The target was a bacterial DUF3291 domain-containing protein.

Target sequence: MVVTITSLKLRHLWGYFPLTYLALWVTLQVYKQKGFIKFKNTGFGYDHYTLTAWESEADMKSFSRTGAHVDAMKHAKKLAQEVRILTYKSNALPSWKEVKKLLAEKADRVVTF

Starting binder: EEEDDDDEDEEEFQKFLSSGSAAAIFFQRWMDALTSLAKKILDKEEKASSSSSEEARKKRRKLIRKVARSAERGNFGFPAAPAQ

Backbone model:
Amino acid sequence: MVVTITSLKLRHLWGYFPLTYLALWVTLQVYKQKGFIKFKNTGFGYDHYTLTAWESEADMKSFSRTGAHVDAMKHAKKLAQEVRILTYKSNALPSWKEVKKLLAEKADRVVTF
Amino acid sequence: EEEDDDDEDEEEFQKFLSSGSAAAIFFQRWMDALTSLAKKILDKEEKASSSSSEEARKKRRKLIRKVARSAERGNFGFPAAPAQ
């Protein structure tokens, strides 16, 4: 099982509304993707977190390259000041406390805008 | 669906929604609009499939609830595409 965890820090709190609109389309797509196992999200205020689980890394990469996800990422660059990403293999899902710690200490990608 | 007990952000979000403030009411209306849009999209897809089985209808209702829950939190971050 491949786990991908992501954090997104909003530039402005009003970015919540376009963020959720874009996320709706991405969520509709993720539930249709081959190899999808799990999706969870949380966050309040500026910091938003997402967890996805996939049968293989190839399935996760295929989702990342869908038109809906690519389009959302283009708009998210205007909405976010920072994104952190960590992808790893595991048979267990992390808690939200673990997600926040892993992204702070071991993110394999940090993007600022 | 039950949320994890160590999700402090979910606790704060639920406190905000329960406050009865004008902002909380506006957030609820926005979340209702997102739910309505998801339902409309999934209804259109069901008509195109010509499926009328009880199993298919049950799966669709579960999907609507999952999408609505994600929209109600408004906390969906995007998985980033690999840069390399």

All structures and changes in binding were computed predictions, and none was confirmed by measurement.

## Variant 1: p.Pro79Gly

Pro79, in the binder's C-terminal loop, rested against target Phe63 and made a backbone hydrogen bond to target His69. Our model suggested that p.Pro79Gly did not affect recognition of the target, so the starting design remained the baseline. Glycine lost both contacts and only grazed target Thr6. The proline ring was apparently dispensable in this setting.

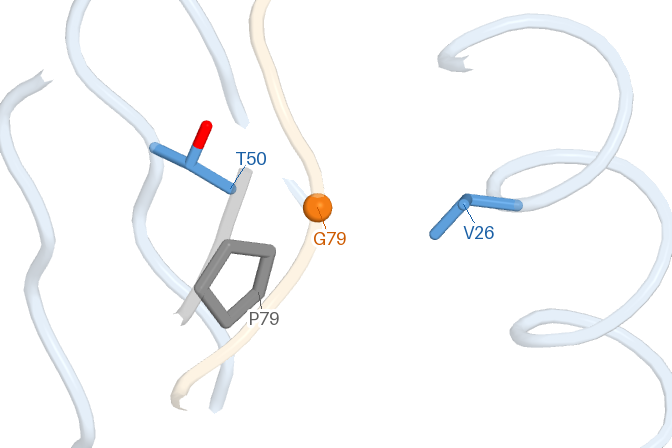
Close-up of p.Pro79Gly with the old binder overlaid on the new pose, showing the old residue in gray, the new in orange, and target Val26 and Thr50 in blue. Throughout, dashed lines are the polar contacts of just the one model drawn; the text follows the consensus of the predictions, so the two can differ.

## Variant 2: p.Arg73His

Arg73, in binder helix 3, only brushed target Asn41. The p.Arg73His variant was expected to bind about as tightly as the baseline and was not kept. Histidine found no lasting partner, although binder Asn75 moved against target Asn41. There was probably little to lose from so marginal a contact.

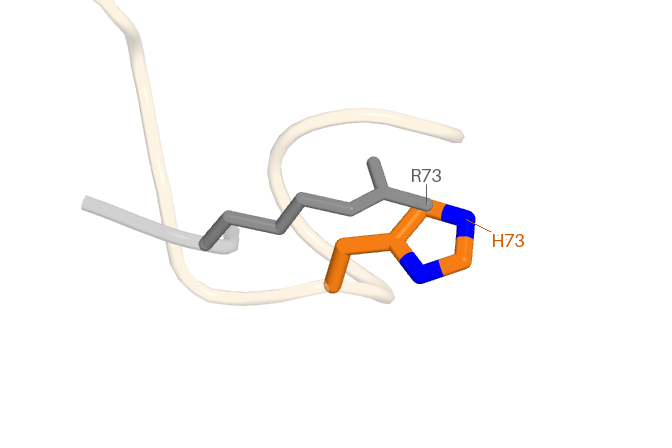
Close-up of p.Arg73His with the old binder overlaid on the new pose and no target residue near enough to draw.

## Variant 3: p.Ser70Tyr

Ser70, also in binder helix 3, made only glancing contact with target Asn41. The predicted effect of p.Ser70Tyr on binding was essentially null, and the baseline stood. The ring reached target Ala23, Thr27, Phe39 and Asn41, while binder Phe78 lost target Leu19 and Ala23. The gain at one position may have been offset by the loss at the other.

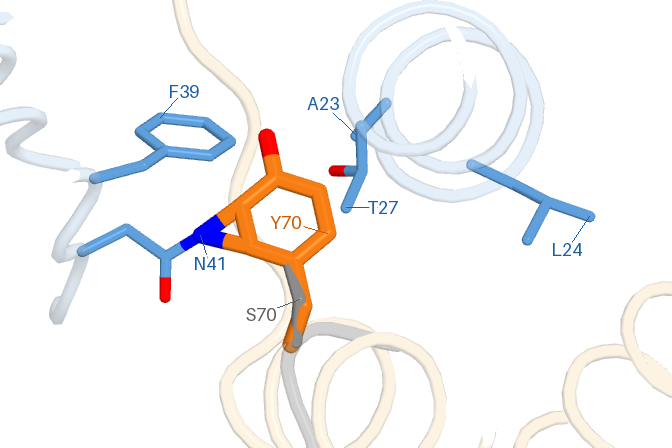
Close-up of p.Ser70Tyr with target Ala23, Leu24, Thr27, Phe39 and Asn41.

## Variant 4: p.Asp9Asn+p.Phe16Glu+p.Pro79Asp

In binder helix 1, Asp9 touched target Gly43 and formed a salt bridge with target Lys100, while Phe16 lay against target Phe44. Binder Pro79 met target Phe63 and His69. Our model suggested that the combined replacements hindered recognition, and they were dropped. The binder could not be placed reliably, leaving its new contacts unknown. Removing a salt bridge and putting carboxylates beside aromatic surfaces were plausible costs, but could not be separated.

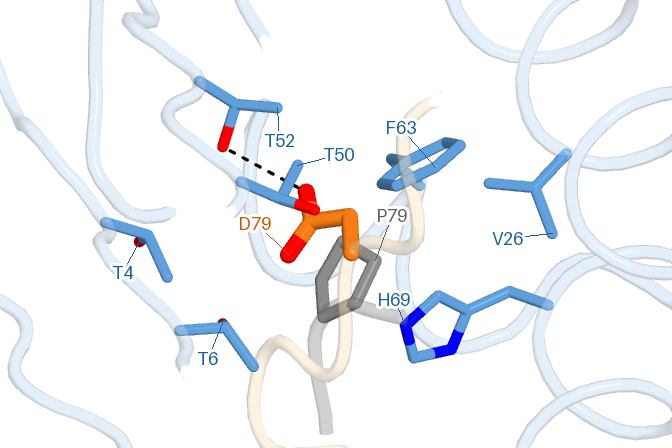
Close-up of p.Pro79Asp with target residues including Val26, Phe63 and His69.

## Variant 5: p.Leu63Val

Leu63, in binder helix 3, leaned on target Tyr31. One would have expected the p.Leu63Val variant to bind about as tightly as the baseline, which was retained. Valine still reached that tyrosine, and binder Lys66 gained a hydrogen bond to target Asn41. A shorter side chain seemed sufficient here.

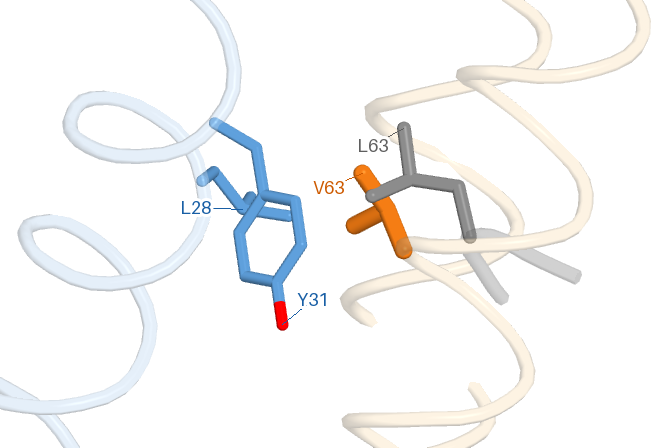
Close-up of p.Leu63Val with target Leu28 and Tyr31.

## Variant 6: p.Asp6Glu+p.Phe13Met+p.Leu63Thr

Asp6, in the binder's N-terminal loop, hydrogen-bonded to target Ser95 and the backbone of target Lys97. Binder Phe13, in helix 1, touched target Phe44, and binder Leu63 touched target Tyr31. The computed effect on binding was favorable, and this variant became the baseline.

Methionine and threonine kept their predecessors' partners, whereas glutamate lost the hydrogen bonds and merely skimmed target Trp96. Binder Asp7 gained a salt bridge to target Lys100, and helix 2 rearranged its contacts with target Tyr21 and Leu24. These indirect changes may have helped, but no single replacement could be credited.

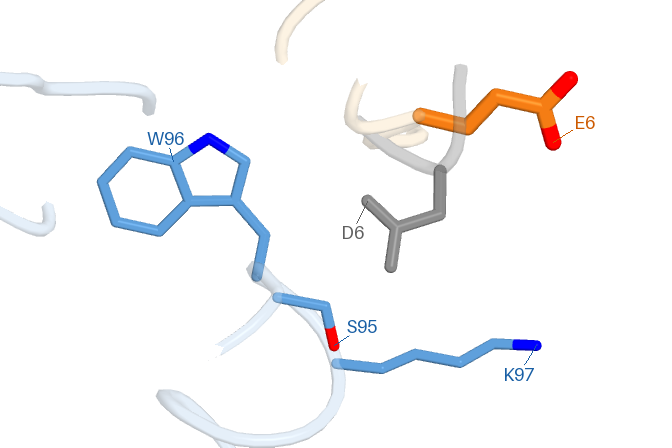
Close-up of p.Asp6Glu with target Ser95, Trp96 and Lys97.

## Variant 7: p.Lys66His

Lys66, in binder helix 3, lay along target Tyr31. Our model suggested that p.Lys66His enhanced recognition, and it was carried forward. Histidine hydrogen-bonded to target Tyr31 and nestled against both that ring and target Phe39. Binder Lys62 also reached the tyrosine. A compact, polar ring probably suited this aromatic patch better than a flexible, charged chain.

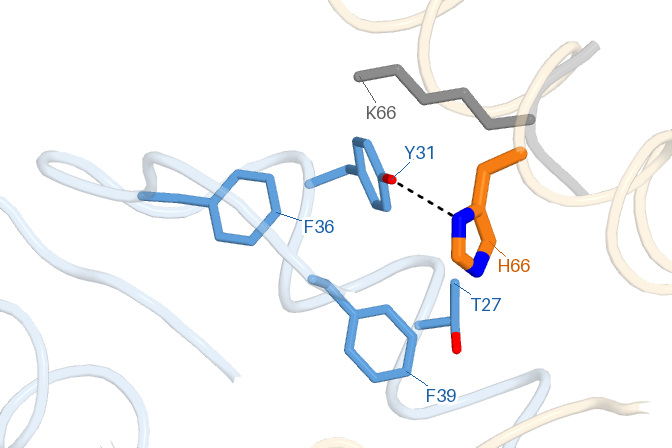
Close-up of p.Lys66His with target Thr27, Tyr31, Phe36 and Phe39.

## Variant 8: p.Ala80Leu

Ala80, in the binder's C-terminal loop, sat against target Thr6. The p.Ala80Leu variant was expected to bind about as tightly as the baseline and was set aside. Leucine kept that contact and added target Met73. The site appeared to have room for a larger hydrophobic group without rewarding it.

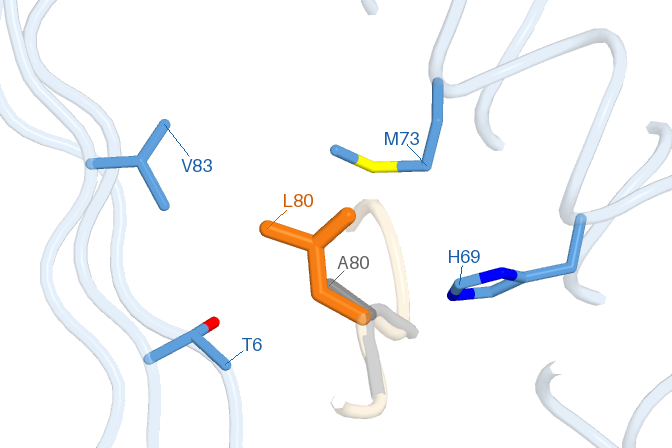
Close-up of p.Ala80Leu with target Thr6, His69, Met73 and Val83.

## Variant 9: p.Asp5Gln+p.Met13Val+p.Trp30Ser

Binder loop residue Asp5 touched target Ser95 and Trp96, hydrogen-bonding to the latter's backbone. Binder Met13 met target Phe44, and Trp30, in binder helix 2, covered target Phe17 and hydrogen-bonded to target Thr20. The predicted effect on binding was strongly unfavorable, and the baseline stood.

Valine and serine still touched their respective phenylalanines, but the bond to target Thr20 disappeared. Glutamine only grazed target Trp96, and binder Asp7 let go of target Thr42 and Trp96. Loss of the indole, loosening of the acidic loop, or both could have been responsible.

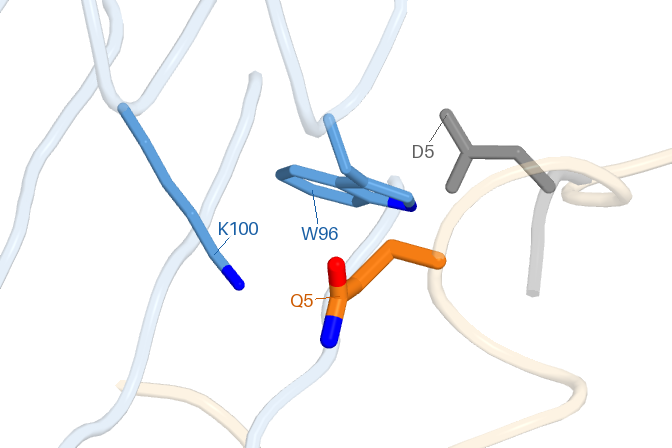
Close-up of p.Asp5Gln with target Trp96 and Lys100, the old binder overlaid on the new pose.

## Variant 10: p.Glu12Val+p.Leu34Phe+p.Ala80Val

Glu12, in binder helix 1, touched target Phe44. Leu34, in binder helix 2, met target Thr20 and Tyr21, and binder Ala80 met target Thr6. Our model suggested that these replacements greatly hindered recognition, and none was kept.

The new side chains held the old partners, with phenylalanine adding target Leu24 and binder Val80 adding target Met73 and Ile85. However, binder Leu37 and Ala38 lost target Tyr21 and Leu24, respectively, and binder Phe78 lost a backbone hydrogen bond to target Thr50. The bulky ring may have unseated its helical neighbors, though its role was not isolated.

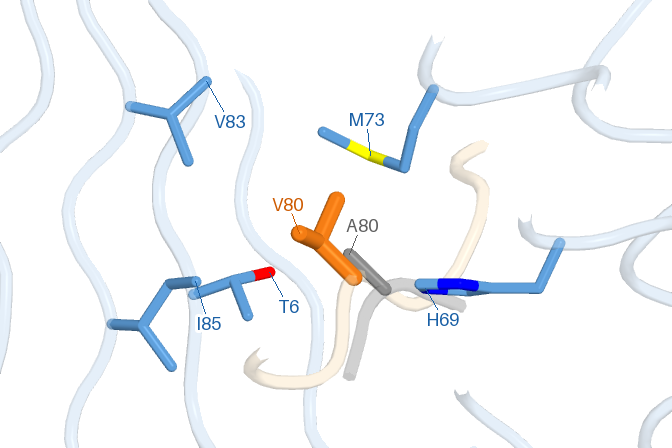
Close-up of p.Ala80Val with target Thr6, His69, Met73, Val83 and Ile85.

## Variant 11: p.Phe26Trp

Phe26, in binder helix 2, rested on target Phe17. One would have expected the p.Phe26Trp variant to bind about as tightly as the baseline, so phenylalanine stayed. Tryptophan made no persistent target contact, while binder Trp30 reached target Tyr21 and binder Asp5 paired with target Lys40. Either the original contact mattered little or these gains compensated.

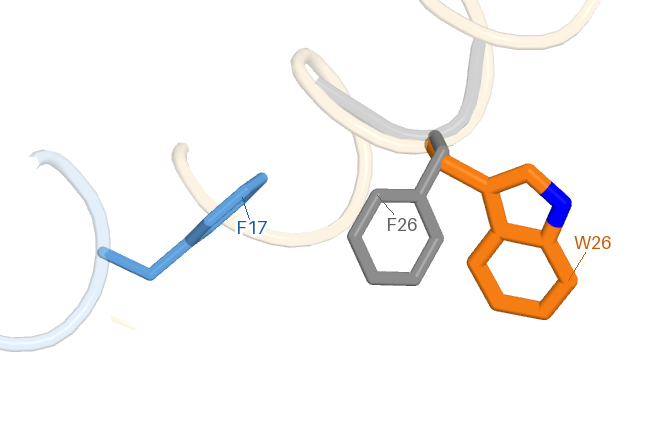
Close-up of p.Phe26Trp with target Phe17.

## Variant 12: p.Asn75Ser

Asn75, in the loop after binder helix 3, hydrogen-bonded to the backbone of target Gly43. The computed effect of p.Asn75Ser on binding was unfavorable, and it was discarded. Serine touched target Thr42 and Gly43 and bonded to both backbones. Farther along, binder Ala81 lost target Phe63 and binder Pro82 lost target Ile85. A closer local fit may have come at the expense of the rest of the tail.

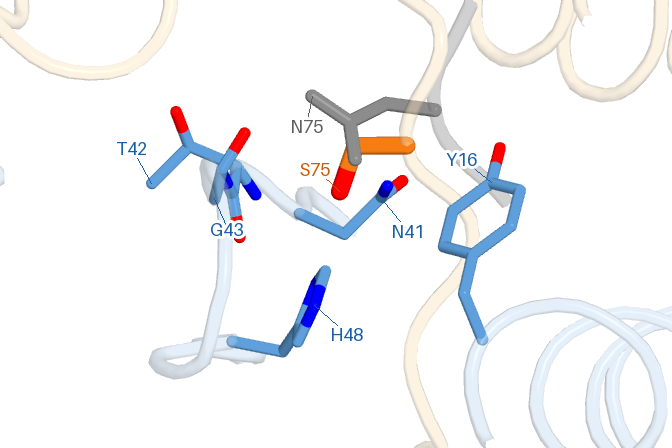
Close-up of p.Asn75Ser with target Tyr16, Asn41, Thr42, Gly43 and His48.

## Variant 13: p.Leu34Arg

Binder Leu34 lay against Thr20 and Tyr21 on a target helix. Our model suggested that p.Leu34Arg severely hindered recognition, and leucine was retained. Arginine hydrogen-bonded to the backbone of target Thr20 and touched target Leu24, but left target Tyr21. Binder Leu37 and Ala38 lost the same contacts as in the variant carrying phenylalanine here. Excess size was a plausible shared cause, perhaps compounded by placing a charge on a largely nonpolar surface.

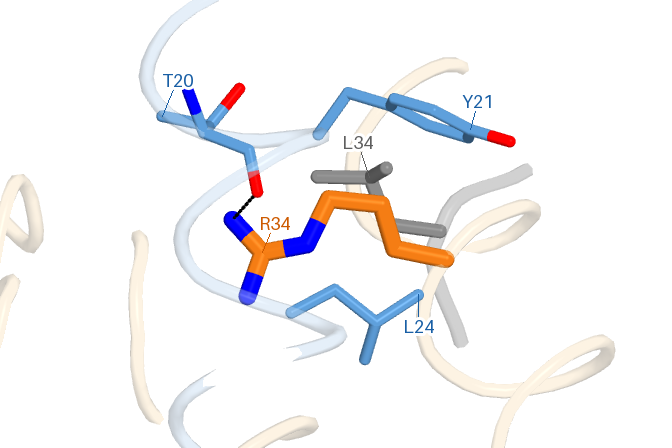
Close-up of p.Leu34Arg with target Thr20, Tyr21 and Leu24.

## Variant 14: p.Ala38Val

Ala38, in binder helix 2, abutted target Leu24. The p.Ala38Val variant was expected to bind more weakly than the baseline and was not adopted. Valine kept the contact, but neighboring binder Leu37 lost its own hold on target Leu24. A beta-branched side chain probably crowded this junction, and valine is also less suited to helices than alanine.

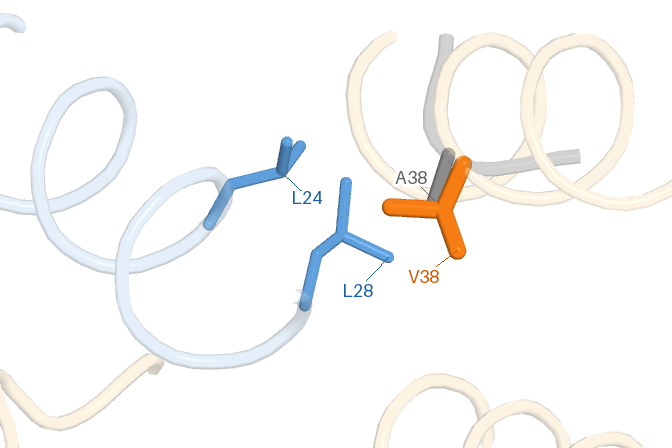
Close-up of p.Ala38Val with target Leu24 and Leu28.

## Variant 15: p.Phe27Val

Phe27, in binder helix 2, contacted target Tyr16 and Phe17. The predicted effect of p.Phe27Val on binding was favorable, and it joined the baseline. Valine kept both aromatic partners, and binder Met31 reached target Thr20. Binder Pro79 regained its backbone hydrogen bond to target His69 while losing target Val30. The smaller side chain may have let the helix settle more comfortably against the target.

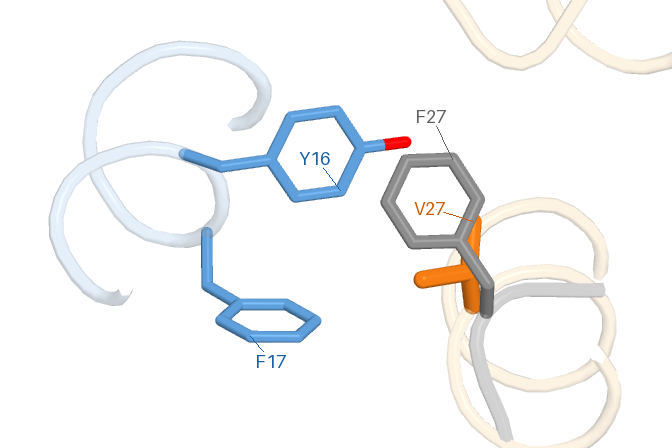
Close-up of p.Phe27Val with target Tyr16 and Phe17.

## Variant 16: p.Asp7Glu+p.Phe76Met+p.Gly77Phe

Binder Asp7 hydrogen-bonded to target Thr42, touched target Trp96 and paired with target Lys100. In the binder's C-terminal loop, Phe76 met target Thr20 and Leu24, while Gly77 lightly skirted target Ala23, Thr27, Phe39, Asn41 and Thr50. Our model suggested that the combination hindered recognition, and it was dropped.

Glutamate and methionine preserved the earlier contacts, and the new phenylalanine reached target Leu19, Asn41, Thr42 and His48. Hydrogen bonds were lost from binder Asp5 to target Trp96 and from binder Arg73 to target Asn41. Replacing a closely surrounded glycine may have strained the loop, but this was not tested alone.

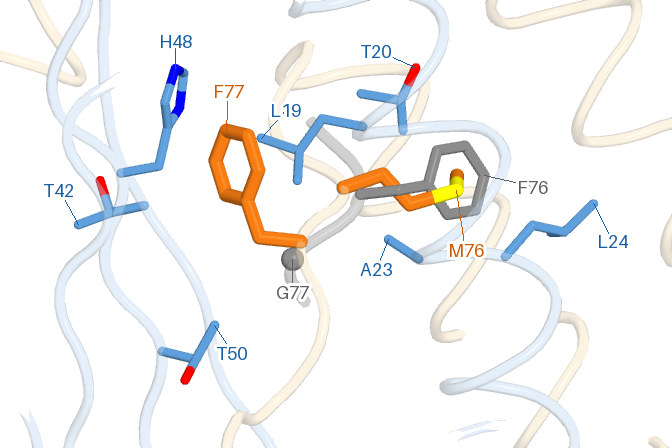
Close-up of p.Phe76Met+p.Gly77Phe with target residues including Leu19, Thr20, Leu24, Thr42 and His48.

## Variant 17: p.Asp5Glu+p.Leu37Tyr+p.Asn75Tyr

Binder Asp5 formed a salt bridge with target Lys40, touched target Ser95 and hydrogen-bonded to target Trp96. Leu37, in binder helix 2, spanned target Tyr21 and Leu24, and binder Asn75 bonded to target Gly43. This variant was expected to bind more weakly than the baseline, which stayed in place.

Glutamate lost the salt bridge, and binder Tyr37 traded target Leu24 for Trp25. Binder Tyr75 gained hydrogen bonds to target Thr42, His48 and Tyr49, while binder Gln84 lost its backbone bond to target Lys61. The losses may have outweighed the gains, although the replacements could not be judged separately.

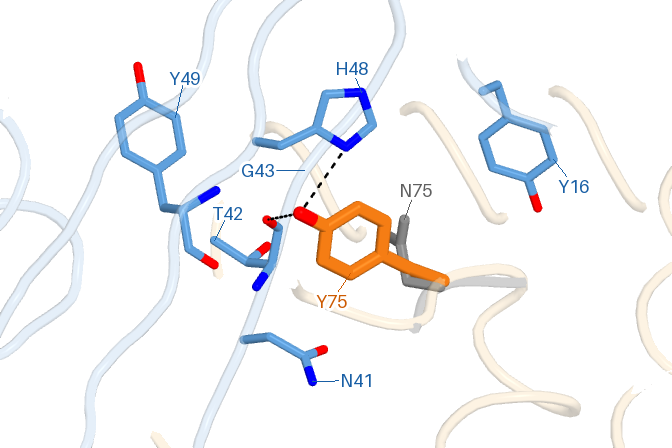
Close-up of p.Asn75Tyr with target residues including Asn41, Thr42, Gly43, His48 and Tyr49.

## Variant 18: p.Asp7Lys+p.Gly77Thr+p.Phe78Pro

Binder Asp7 engaged target Thr42, Trp96 and Lys100, while binder Gly77 made only faint contacts. Binder loop residue Phe78 sat among target Leu19, Ala23, Val26, Ala72, Met73 and Ala76. The computed effect on binding was strongly unfavorable, and the baseline was unchanged.

Lysine found no stable partner, and binder Asp5 lost its salt bridge to target Lys40. Threonine touched target His48 and Thr50, while proline added target Leu22 but fell short of target Ala72, Met73 and Ala76. Charge reversal near target lysines and a partly emptied hydrophobic pocket were both likely contributors.

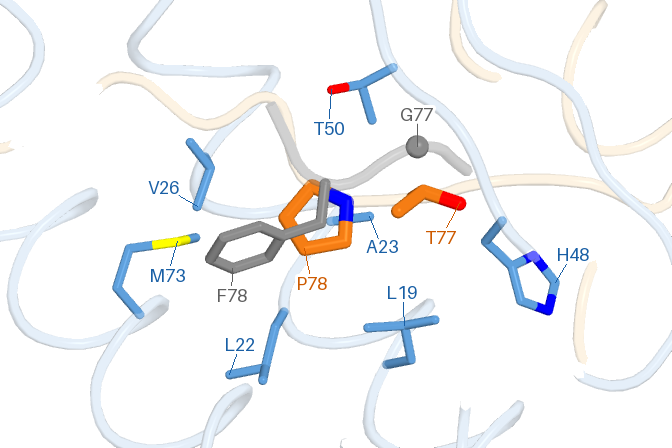
Close-up of p.Gly77Thr+p.Phe78Pro with target residues including Leu19, Val26, His48, Thr50 and Met73.

## The resulting design

The best design was variant 15, which carried p.Asp6Glu+p.Phe13Met+p.Phe27Val+p.Leu63Thr+p.Lys66His. It was predicted to bind far better than the starting binder, and its interface was modelled with confidence.

Final binder: EEEDDEDEDEEEMQKFLSSGSAAAIFVQRWMDALTSLAKKILDKEEKASSSSSEEARKKRRKTIRHVARSAERGNFGFPAAPAQ

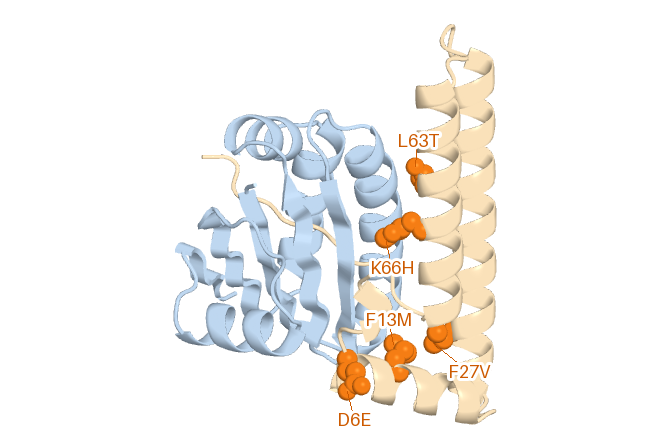
The whole final complex, with the target in pale blue, the binder in pale orange and side chains that differ from the start as orange spheres.

## What the predictions favored

The predictions favored a largely hydrophobic binder helix along the target surface from Tyr16 to Leu28, with carefully matched side-chain sizes. On the binder, that meant valine over phenylalanine at 27, leucine at 34 and alanine at 38. Binder Trp30 and Leu37 also lined this face but were never replaced alone. Beside target Tyr31 and Phe39, a hydrogen-bonding histidine at binder position 66 was preferred to lysine.

At the binder's N-terminal end, the best model paired acidic Asp5 with target Lys40 and binder Asp7 and Asp9 with target Lys100, while nonpolar binder Met13 and Phe16 covered target Phe44. In the binder's C-terminal loop, it kept a hydrogen-bonding Asn75, a small Gly77 and an aromatic Phe78 in the pocket around target Leu19 and Met73. Binder positions 26, 63, 70, 73, 79 and 80 tolerated the single replacements tried, without predicted gain.

The predictions argued against arginine at binder position 34, added bulk at 38 and serine at 75. With less certainty, because the replacements came in groups, they also disfavored disrupting the acidic loop, enlarging binder Leu34 or Gly77, and shrinking binder Trp30 or Phe78. Extra contacts at a replaced residue often brought no predicted benefit when other parts of the binder lost theirs.